Target, an antitoxin: MSEAEDRIVVNPKVMGGKPIIKGTRIPVYFILELLSNGWSIDDILREYPHLSREDVLAAIKYAAKVLREKVIVKA

Starting antibody Fv, numbered sequentially along each chain: VH: QVQLVQSGAEVKKPGASVKVSCKASGYNIKFFAMNWMRQAPGQGLEWMGWIHAIMGASKYADKFQGRVTFTLDTSISTAYMELSRLRSDDTAVYYCARGHHFDPSGFPYWGQGTLVTVSS VL: DVVMTQSPLSLPVTLGQPASISCRSSQSLVDEFGNTYLHWYLQKPGQSPQLLIYKVPNRASGVPDRFSGSGSGTDFTLKISRVEAEDVGVYYCMQDLDETATFGQGTKLEIK

Co-folded model of the target and the binder:
Amino acid sequence: MSEAEDRIVVNPKVMGGKPIIKGTRIPVYFILELLSNGWSIDDILREYPHLSREDVLAAIKYAAKVLREKVIVKA
Amino acid sequence: QVQLVQSGAEVKKPGASVKVSCKASGYNIKFFAMNWMRQAPGQGLEWMGWIHAIMGASKYADKFQGRVTFTLDTSISTAYMELSRLRSDDTAVYYCARGHHFDPSGFPYWGQGTLVTVSS
Amino acid sequence: DVVMTQSPLSLPVTLGQPASISCRSSQSLVDEFGNTYLHWYLQKPGQSPQLLIYKVPNRASGVPDRFSGSGSGTDFTLKISRVEAEDVGVYYCMQDLDETATFGQGTKLEIK
Repeated sequence: MSEAEDRIVVNPKVMGGKPIIKGTRIPVYFILELLSNGWSIDDILREYPHLSREDVLAAIKYAAKVLREKVIVKA
Repeated sequence: QVQLVQSGAEVKKPGASVKVSCKASGYNIKFFAMNWMRQAPGQGLEWMGWIHAIMGASKYADKFQGRVTFTLDTSISTAYMELSRLRSDDTAVYYCARGHHFDPSGFPYWGQGTLVTVSS
Repeated sequence: DVVMTQSPLSLPVTLGQPASISCRSSQSLVDEFGNTYLHWYLQKPGQSPQLLIYKVPNRASGVPDRFSGSGSGTDFTLKISRVEAEDVGVYYCMQDLDETATFGQGTKLEIK
């Protein structure tokens, strides 16, 4: 099992089953939204000091894994 | 430097509406919840709800449901609170405050407050 | 709805002496991960509220270490080890566990 899967959990009772950082209610998609809008990892850790750099990297790795395994259908 | 600057005091008659603005600087309002509170003269703080751009959602306290609307204009970094069908007991100082929705940690940044007076 | 009850509502204190404010919630404020969503604010006369303690017992940035928050589940305490003149104002506890927030009634601290 990858380190990303150890830090990312899916629980149907939390955030509707959206992937979250383990031990928090912070969804992976929110981390990606921050990064895509120019936040550095250090910016995220400053605002969410209970997160580690490894947690943020795990969110990115999780998303990359999902995209590798999915077929994207265009309109 | 995070700063929230609210619009000036308003005097309204019963039955009217008021729209209070809250202009943010030093951060992007898209990524944080904007909370609204009020405080009637000599009274305690009362939470009214929040709006969050990334979530595309708002939450209103039950007391205000149906009378209050929160909006955002992220292009000018401004949040709005509109309260309709005003009554004299809506006279209060209204505050905006920034919070974290997904990691609630209280409100470290507040606007200066906007006095809304409702009188005939 | 979570009800927050503070006591006392009025707290006269001698300068340099300790002060203690109680806050009780109608429901547990601890989530499934052990986080406690109880916060404390001070509103000085004529000012906006300022955050003192967040997710007890964490002290907000710039807050002197004479302020401390403690408690568990439903019963919480804010302590000031030595009251200074600048500590005058109204203290509020607040919970924000499940997408909504609730303030206590406030405790007015005055120098006697």

All structures and effects on binding described here are computed predictions, not laboratory measurements.

Q: With the starting design as the baseline, what is the expected affinity change for heavy-chain Phe102Lys and Asp103Met plus light-chain Phe33Ser?

A: A large decrease. In CDR-H3, Phe102 originally lies against target Met15, Ile26, Pro27 and Phe30, and Asp103 against Tyr48 and His50. Light-chain Phe33 covers target Gly23 and Thr24. The variant cannot be placed reliably. Lysine's charge may suit the hydrophobic patch poorly, but all three mutations could contribute.

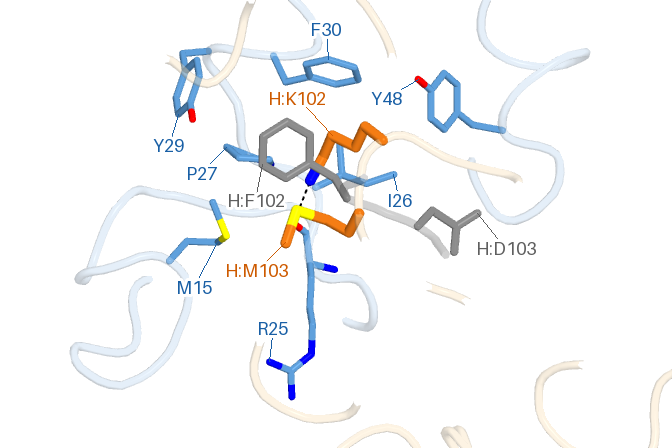
Heavy-chain Phe102Lys and Asp103Met near target Met15, Ile26, Phe30 and Tyr48, with old side chains gray, new ones orange and target residues blue. Each close-up shows one of several predicted models, with close polar atoms joined by dashes; the text counts only contacts that most of the models share.

Q: Does predicted binding survive heavy-chain Arg98Asp intact?

A: Yes, essentially intact. Arg98 in CDR-H3 forms a salt bridge with target Glu47, whereas aspartate makes no lasting contact. The bridge therefore seems dispensable. With no gain, the baseline stays.

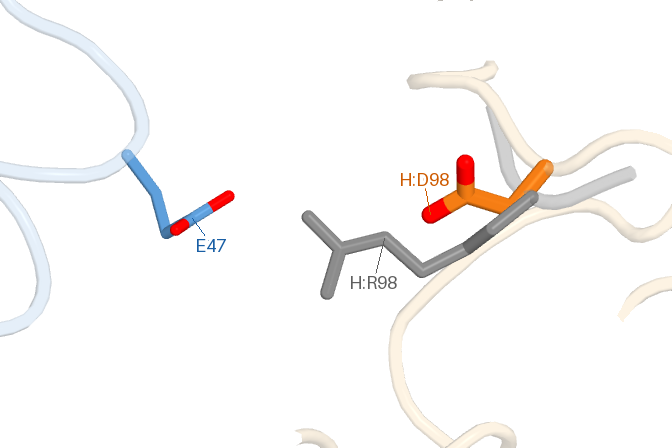
Heavy-chain Arg98Asp with target Glu47.

Q: With heavy-chain Phe31Gln, Phe32Lys and His100Arg, does the modelled binder become less sticky toward the target?

A: Yes, less sticky. The two CDR-H1 phenylalanines cover target Leu34, Asn37, Trp39 and Glu47, while His100 in CDR-H3 hydrogen-bonds to Glu47 and rests on Tyr48. Trading rings for flexible polar chains probably sacrifices packing, though the variant's placement is uncertain.

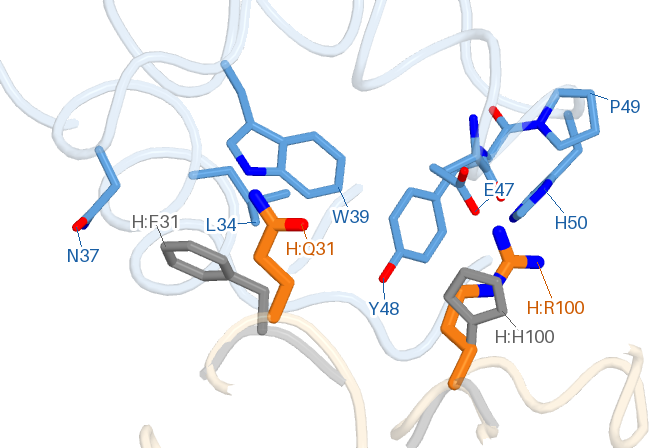
Heavy-chain Phe31Gln and His100Arg, overlaid on the baseline pose, near target Leu34, Trp39, Glu47 and Tyr48.

Q: What is the expected affinity change for heavy-chain Ile54Arg with light-chain Phe33Trp?

A: None to speak of. Arg54 in CDR-H2 keeps isoleucine's contact with target Glu33 and adds a salt bridge. In CDR-L1, Trp33 extends to target Lys22 and hydrogen-bonds to the Thr24 backbone, while light-chain Asn35 bonds to the target's Gly23 backbone. These polar interactions may only repay the cost of displacing water.

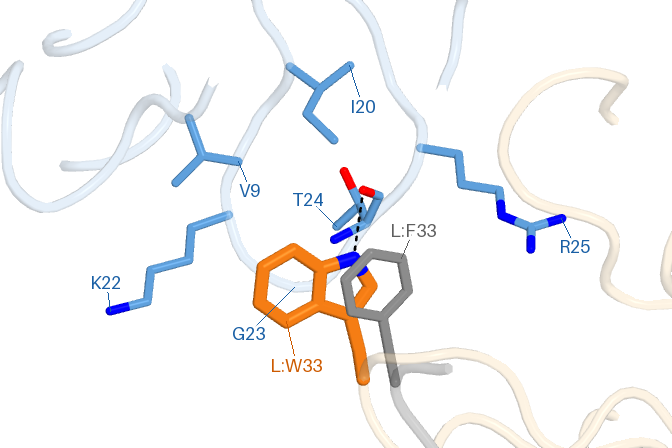
Light-chain Phe33Trp beside target Lys22, Gly23 and Thr24.

Q: Does computed binding survive heavy-chain Phe102Met intact?

A: No, it weakens. Phenylalanine fits against target Met15, Ile26, Pro27 and Phe30, but methionine yields no dependable pose. Hydrophobicity alone seems insufficient here, perhaps because a flexible chain lacks a ring's fixed shape.

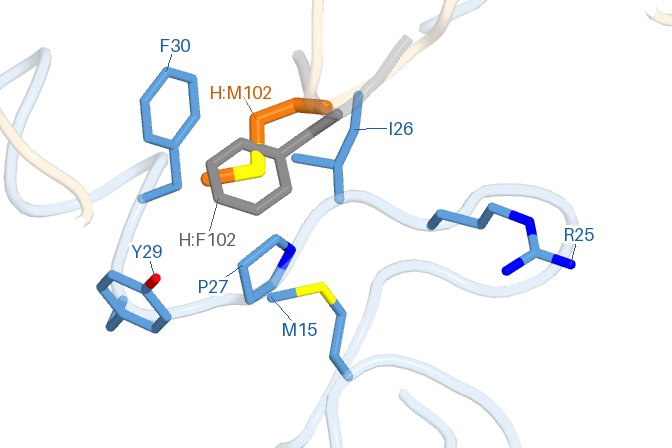
Heavy-chain Phe102Met among target Met15, Ile26, Pro27 and Phe30.

Q: With heavy-chain Met55Leu and His100Asn, is the binder predicted to become less sticky?

A: No, about equally sticky. Either residue at CDR-H2 position 55 only grazes target Tyr29. Asn100 gives up histidine's hydrogen bond to target Glu47 but stays against Tyr48 and bonds to it, plausibly an even trade.

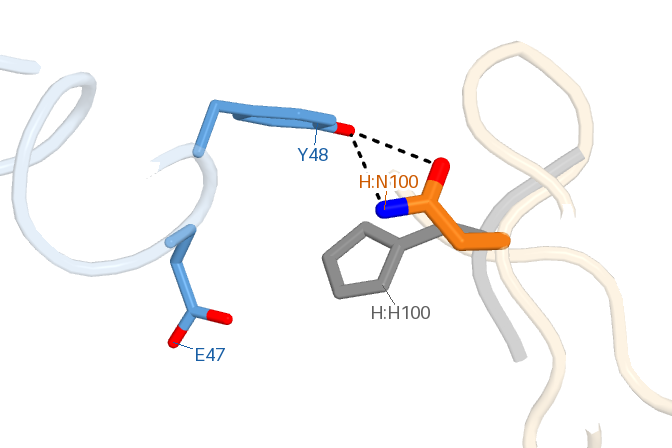
Heavy-chain His100Asn beside target Glu47 and Tyr48.

Q: What affinity change is expected from heavy-chain His52Tyr and Asp103Gly plus light-chain Asn35Phe?

A: Hardly any. Tyr52 in CDR-H2 settles against target Phe30, which histidine only brushes, and heavy-chain Ile54 and Met55 gain packing nearby. However, Gly103 surrenders packing on target Tyr48 and His50, and the contact with target Trp39 and salt bridge to Glu47 disappear. Light-chain position 35 remains peripheral. Gains and losses appear to cancel.

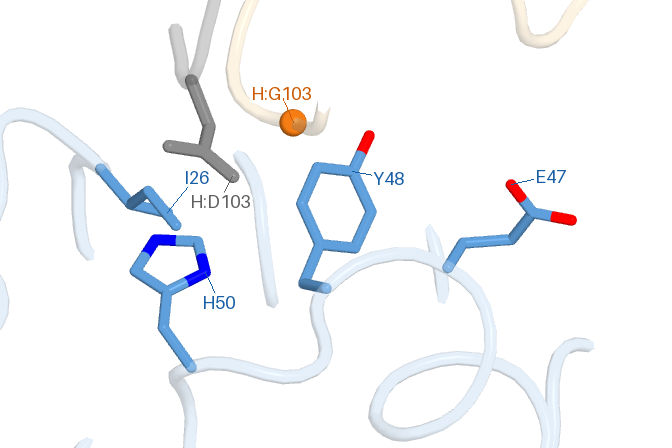
Heavy-chain Asp103Gly near target Ile26, Tyr48 and His50.

Q: Does modelled binding survive light-chain Glu32Asp intact?

A: Yes, it holds about level. The shorter CDR-L1 side chain loses its salt bridge to target Arg25 and merely skims Asn11. The backbone hydrogen bond from light-chain Leu97 to Arg25 also goes, suggesting that neither link is essential.

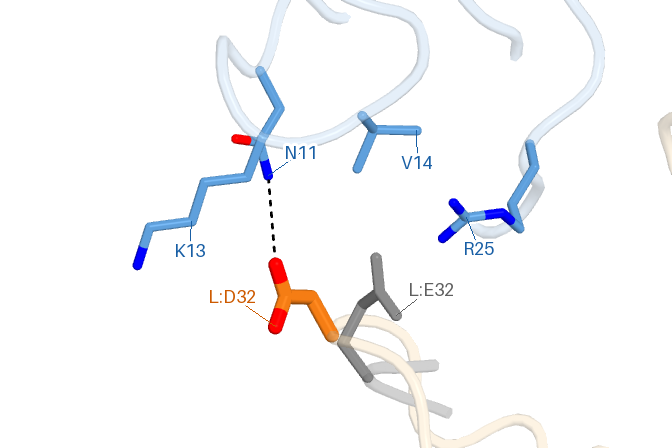
Light-chain Glu32Asp near target Asn11 and Arg25.

Q: With heavy-chain Phe102Tyr, does the modelled binder become less sticky?

A: No, it is similarly sticky. Tyrosine preserves the ring's contacts with target Met15, Ile26, Pro27 and Phe30, adding packing and a hydrogen bond to Tyr29. The hydroxyl seems to be accommodated without clear benefit.

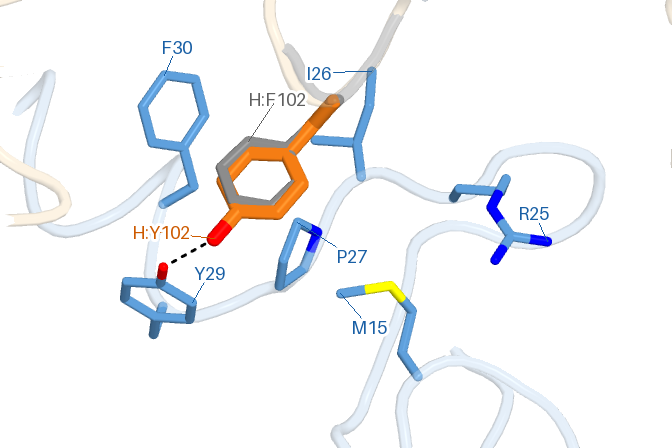
Heavy-chain Phe102Tyr beside target Pro27, Tyr29 and Phe30.

Q: What is the expected affinity change for the heavy-chain Phe102Pro variant?

A: An increase, making this the baseline. Proline keeps target Pro27 and Phe30 but lets go of Met15 and Ile26. Elsewhere, heavy-chain Met55 gains contact with target Phe30, and light-chain Glu32 and Tyr37 with target Asn11 and Arg25 respectively, while packing on target His50 and a hydrogen bond to Arg25 are lost. The contacts alone do not explain the gain; proline's ring may stiffen CDR-H3 in a favorable shape.

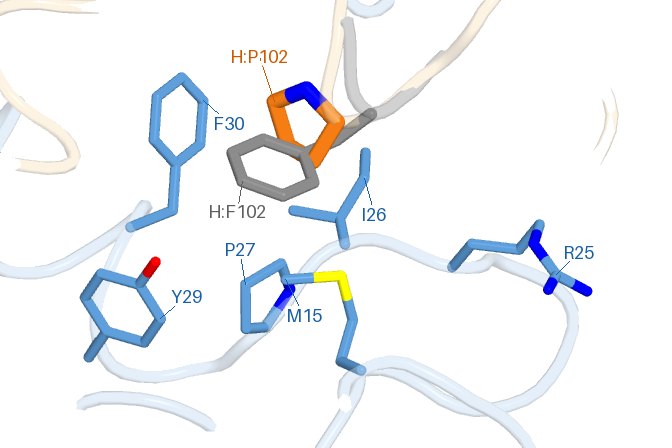
Heavy-chain Phe102Pro with target Met15, Ile26, Pro27 and Phe30.

Q: Does predicted binding survive heavy-chain Ile54Tyr, Pro102Phe and Pro108His intact?

A: Yes, and it improves, so all three enter the baseline. Tyr54 adds target Tyr29 to isoleucine's contacts with Phe30 and Glu33. The restored Phe102 regains target Met15 and Ile26, while His108 in CDR-H3, like proline, makes no persistent contact. A broad ring at 54 plausibly covers the target helix better, but no variant isolates its contribution.

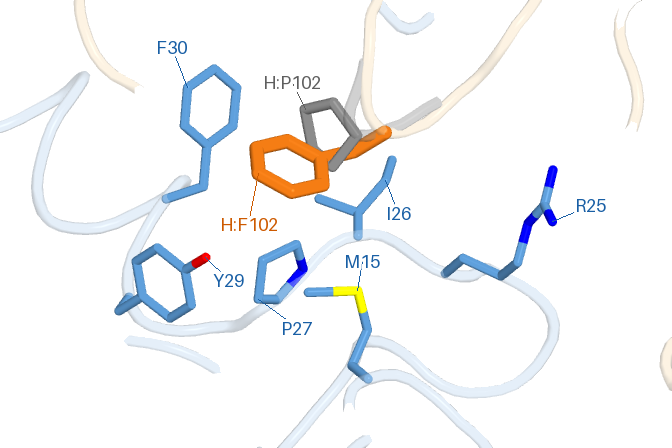
Heavy-chain Pro102Phe among target Met15, Ile26, Pro27 and Phe30.

Q: With heavy-chain His100Gly plus light-chain Leu97Lys and Glu99Thr, is the binder expected to become less sticky?

A: Yes, far less sticky. Glycine removes histidine's packing on target Tyr48 and its hydrogen bond to the Glu47 backbone, and may loosen CDR-H3. In CDR-L3, Lys97 loses the backbone bond to target Arg25 and brings a like charge near it, while position 99 stays out of contact. Which mutation costs most is unresolved.

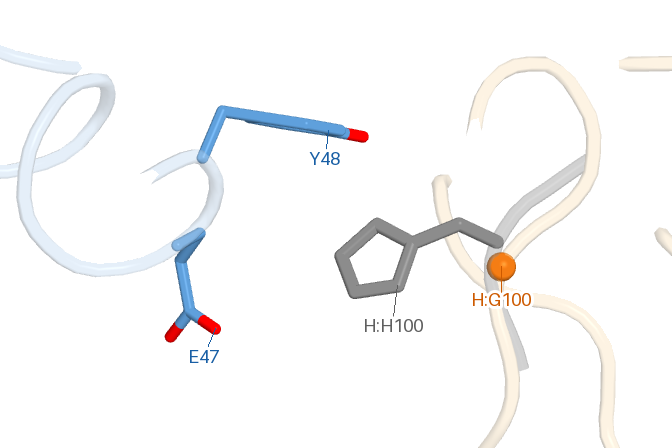
Heavy-chain His100Gly with target Glu47 and Tyr48.

Q: What is the expected affinity change for heavy-chain Tyr54Lys with light-chain Lys55Ala?

A: A decrease. Lys54 retains target Glu33 but loses tyrosine's contacts with Tyr29 and Phe30. In CDR-L2, Ala55 drops a glancing contact with target His50, and heavy-chain hydrogen bonds to target Glu47 and His50 also vanish. Lost aromatic packing is a likely contributor, though the mutations are not separated.

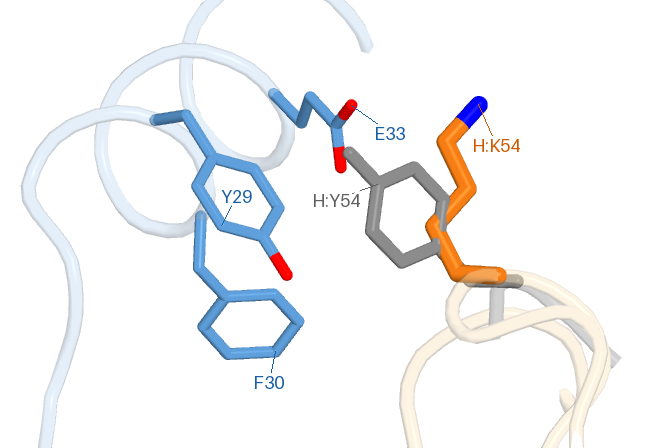
Heavy-chain Tyr54Lys beside target Tyr29, Phe30 and Glu33.

Q: Does computed binding survive heavy-chain Tyr54Ala and light-chain Tyr37Trp intact?

A: No, it weakens sharply, and no trustworthy pose emerges. In the baseline, Tyr54 spans target Tyr29, Phe30 and Glu33, and Tyr37 in CDR-L1 leans on target Arg25. Alanine is probably too small to cover the helix, and tryptophan may crowd its neighbors.

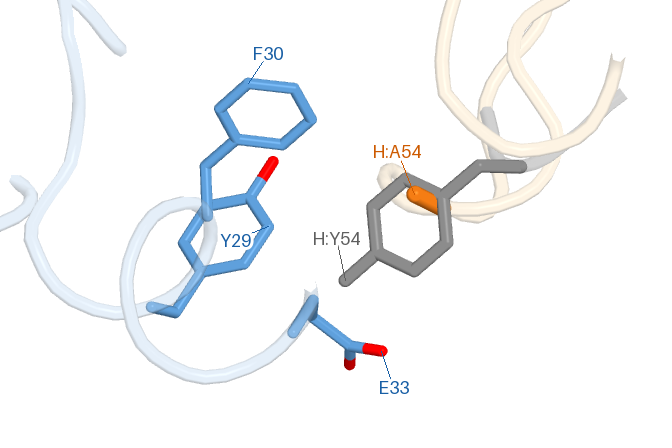
Heavy-chain Tyr54Ala with target Tyr29, Phe30 and Glu33.

Q: With light-chain Leu97Phe, does the modelled binder become less sticky?

A: No, about equally sticky. The backbone hydrogen bond from this CDR-L3 position to target Arg25 gives way to a faint contact, and light-chain Phe33 leaves target Ile20. Neither interaction appears to matter much.

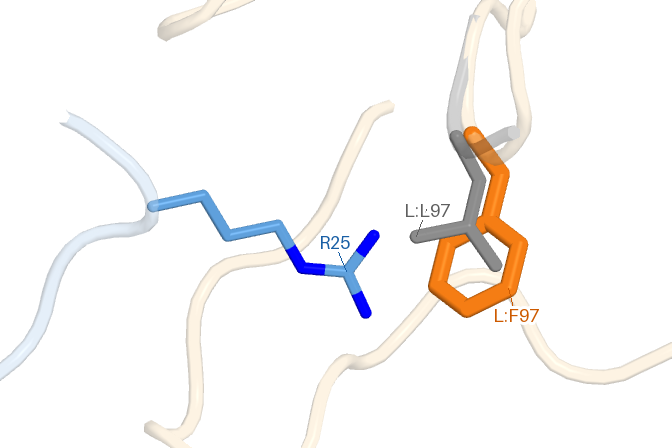
Light-chain Leu97Phe beside target Arg25.

Q: What is the expected affinity change for heavy-chain Phe31Tyr and His52Phe?

A: An increase, and both are kept. Tyr31 retains the CDR-H1 packing on target Phe30, Glu33, Leu34 and Asn37 and adds hydrogen bonds to Glu33 and Asn37. Phe52 in CDR-H2 reaches target Phe30, where histidine has no stable contact, and heavy-chain His100 regains a bond to target Glu47. Both the added hydroxyl and the more hydrophobic ring plausibly suit this helix, though their shares are unknown.

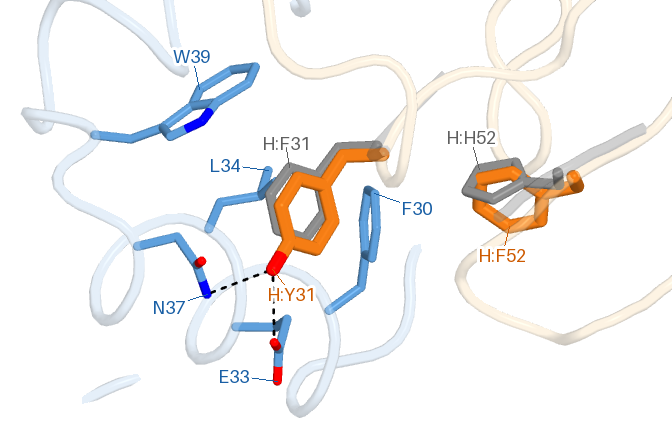
Heavy-chain Phe31Tyr and His52Phe near target Phe30, Glu33, Leu34 and Asn37.

This last variant is the best overall, with far better predicted binding than the start. It carries heavy-chain Phe31Tyr, His52Phe, Ile54Tyr and Pro108His: VH: QVQLVQSGAEVKKPGASVKVSCKASGYNIKYFAMNWMRQAPGQGLEWMGWIFAYMGASKYADKFQGRVTFTLDTSISTAYMELSRLRSDDTAVYYCARGHHFDPSGFHYWGQGTLVTVSS VL: DVVMTQSPLSLPVTLGQPASISCRSSQSLVDEFGNTYLHWYLQKPGQSPQLLIYKVPNRASGVPDRFSGSGSGTDFTLKISRVEAEDVGVYYCMQDLDETATFGQGTKLEIK

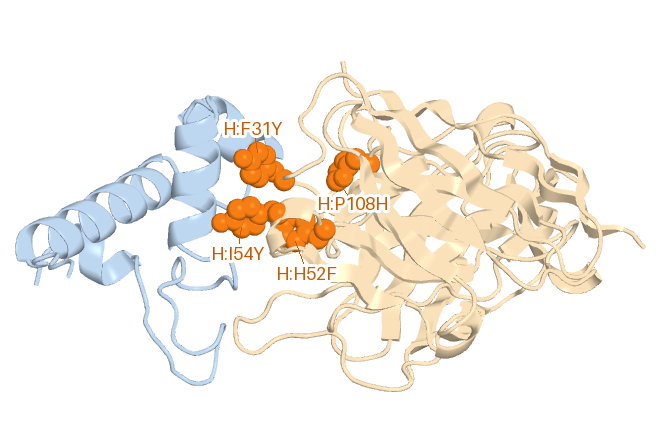
The final complex, with the target pale blue, the binder pale orange and side chains that differ from the start as orange spheres.

The predictions favor aromatic coverage of the target's helical face from Tyr29 to Asn37. Heavy-chain Tyr31, Phe52 and Tyr54 surround target Phe30, with Tyr31 also supplying hydrogen bonds, while heavy-chain Phe32 covers nearby target Trp39. At heavy-chain 102, facing target Pro27 and Phe30, they favor a ring: phenylalanine and tyrosine are comparable, and proline beats phenylalanine in the starting design. Heavy-chain 100 appears to suit a compact polar residue, histidine or asparagine, against target Tyr48.

They disfavor flexible chains at heavy-chain 102, along with combinations that strip the rings from heavy-chain 31, 32 or 54 or put glycine or arginine at 100. Salt bridges to target Arg25, Glu33 and Glu47 come and go with little predicted effect, so well-fitted rings look like a higher priority than extra charge pairs.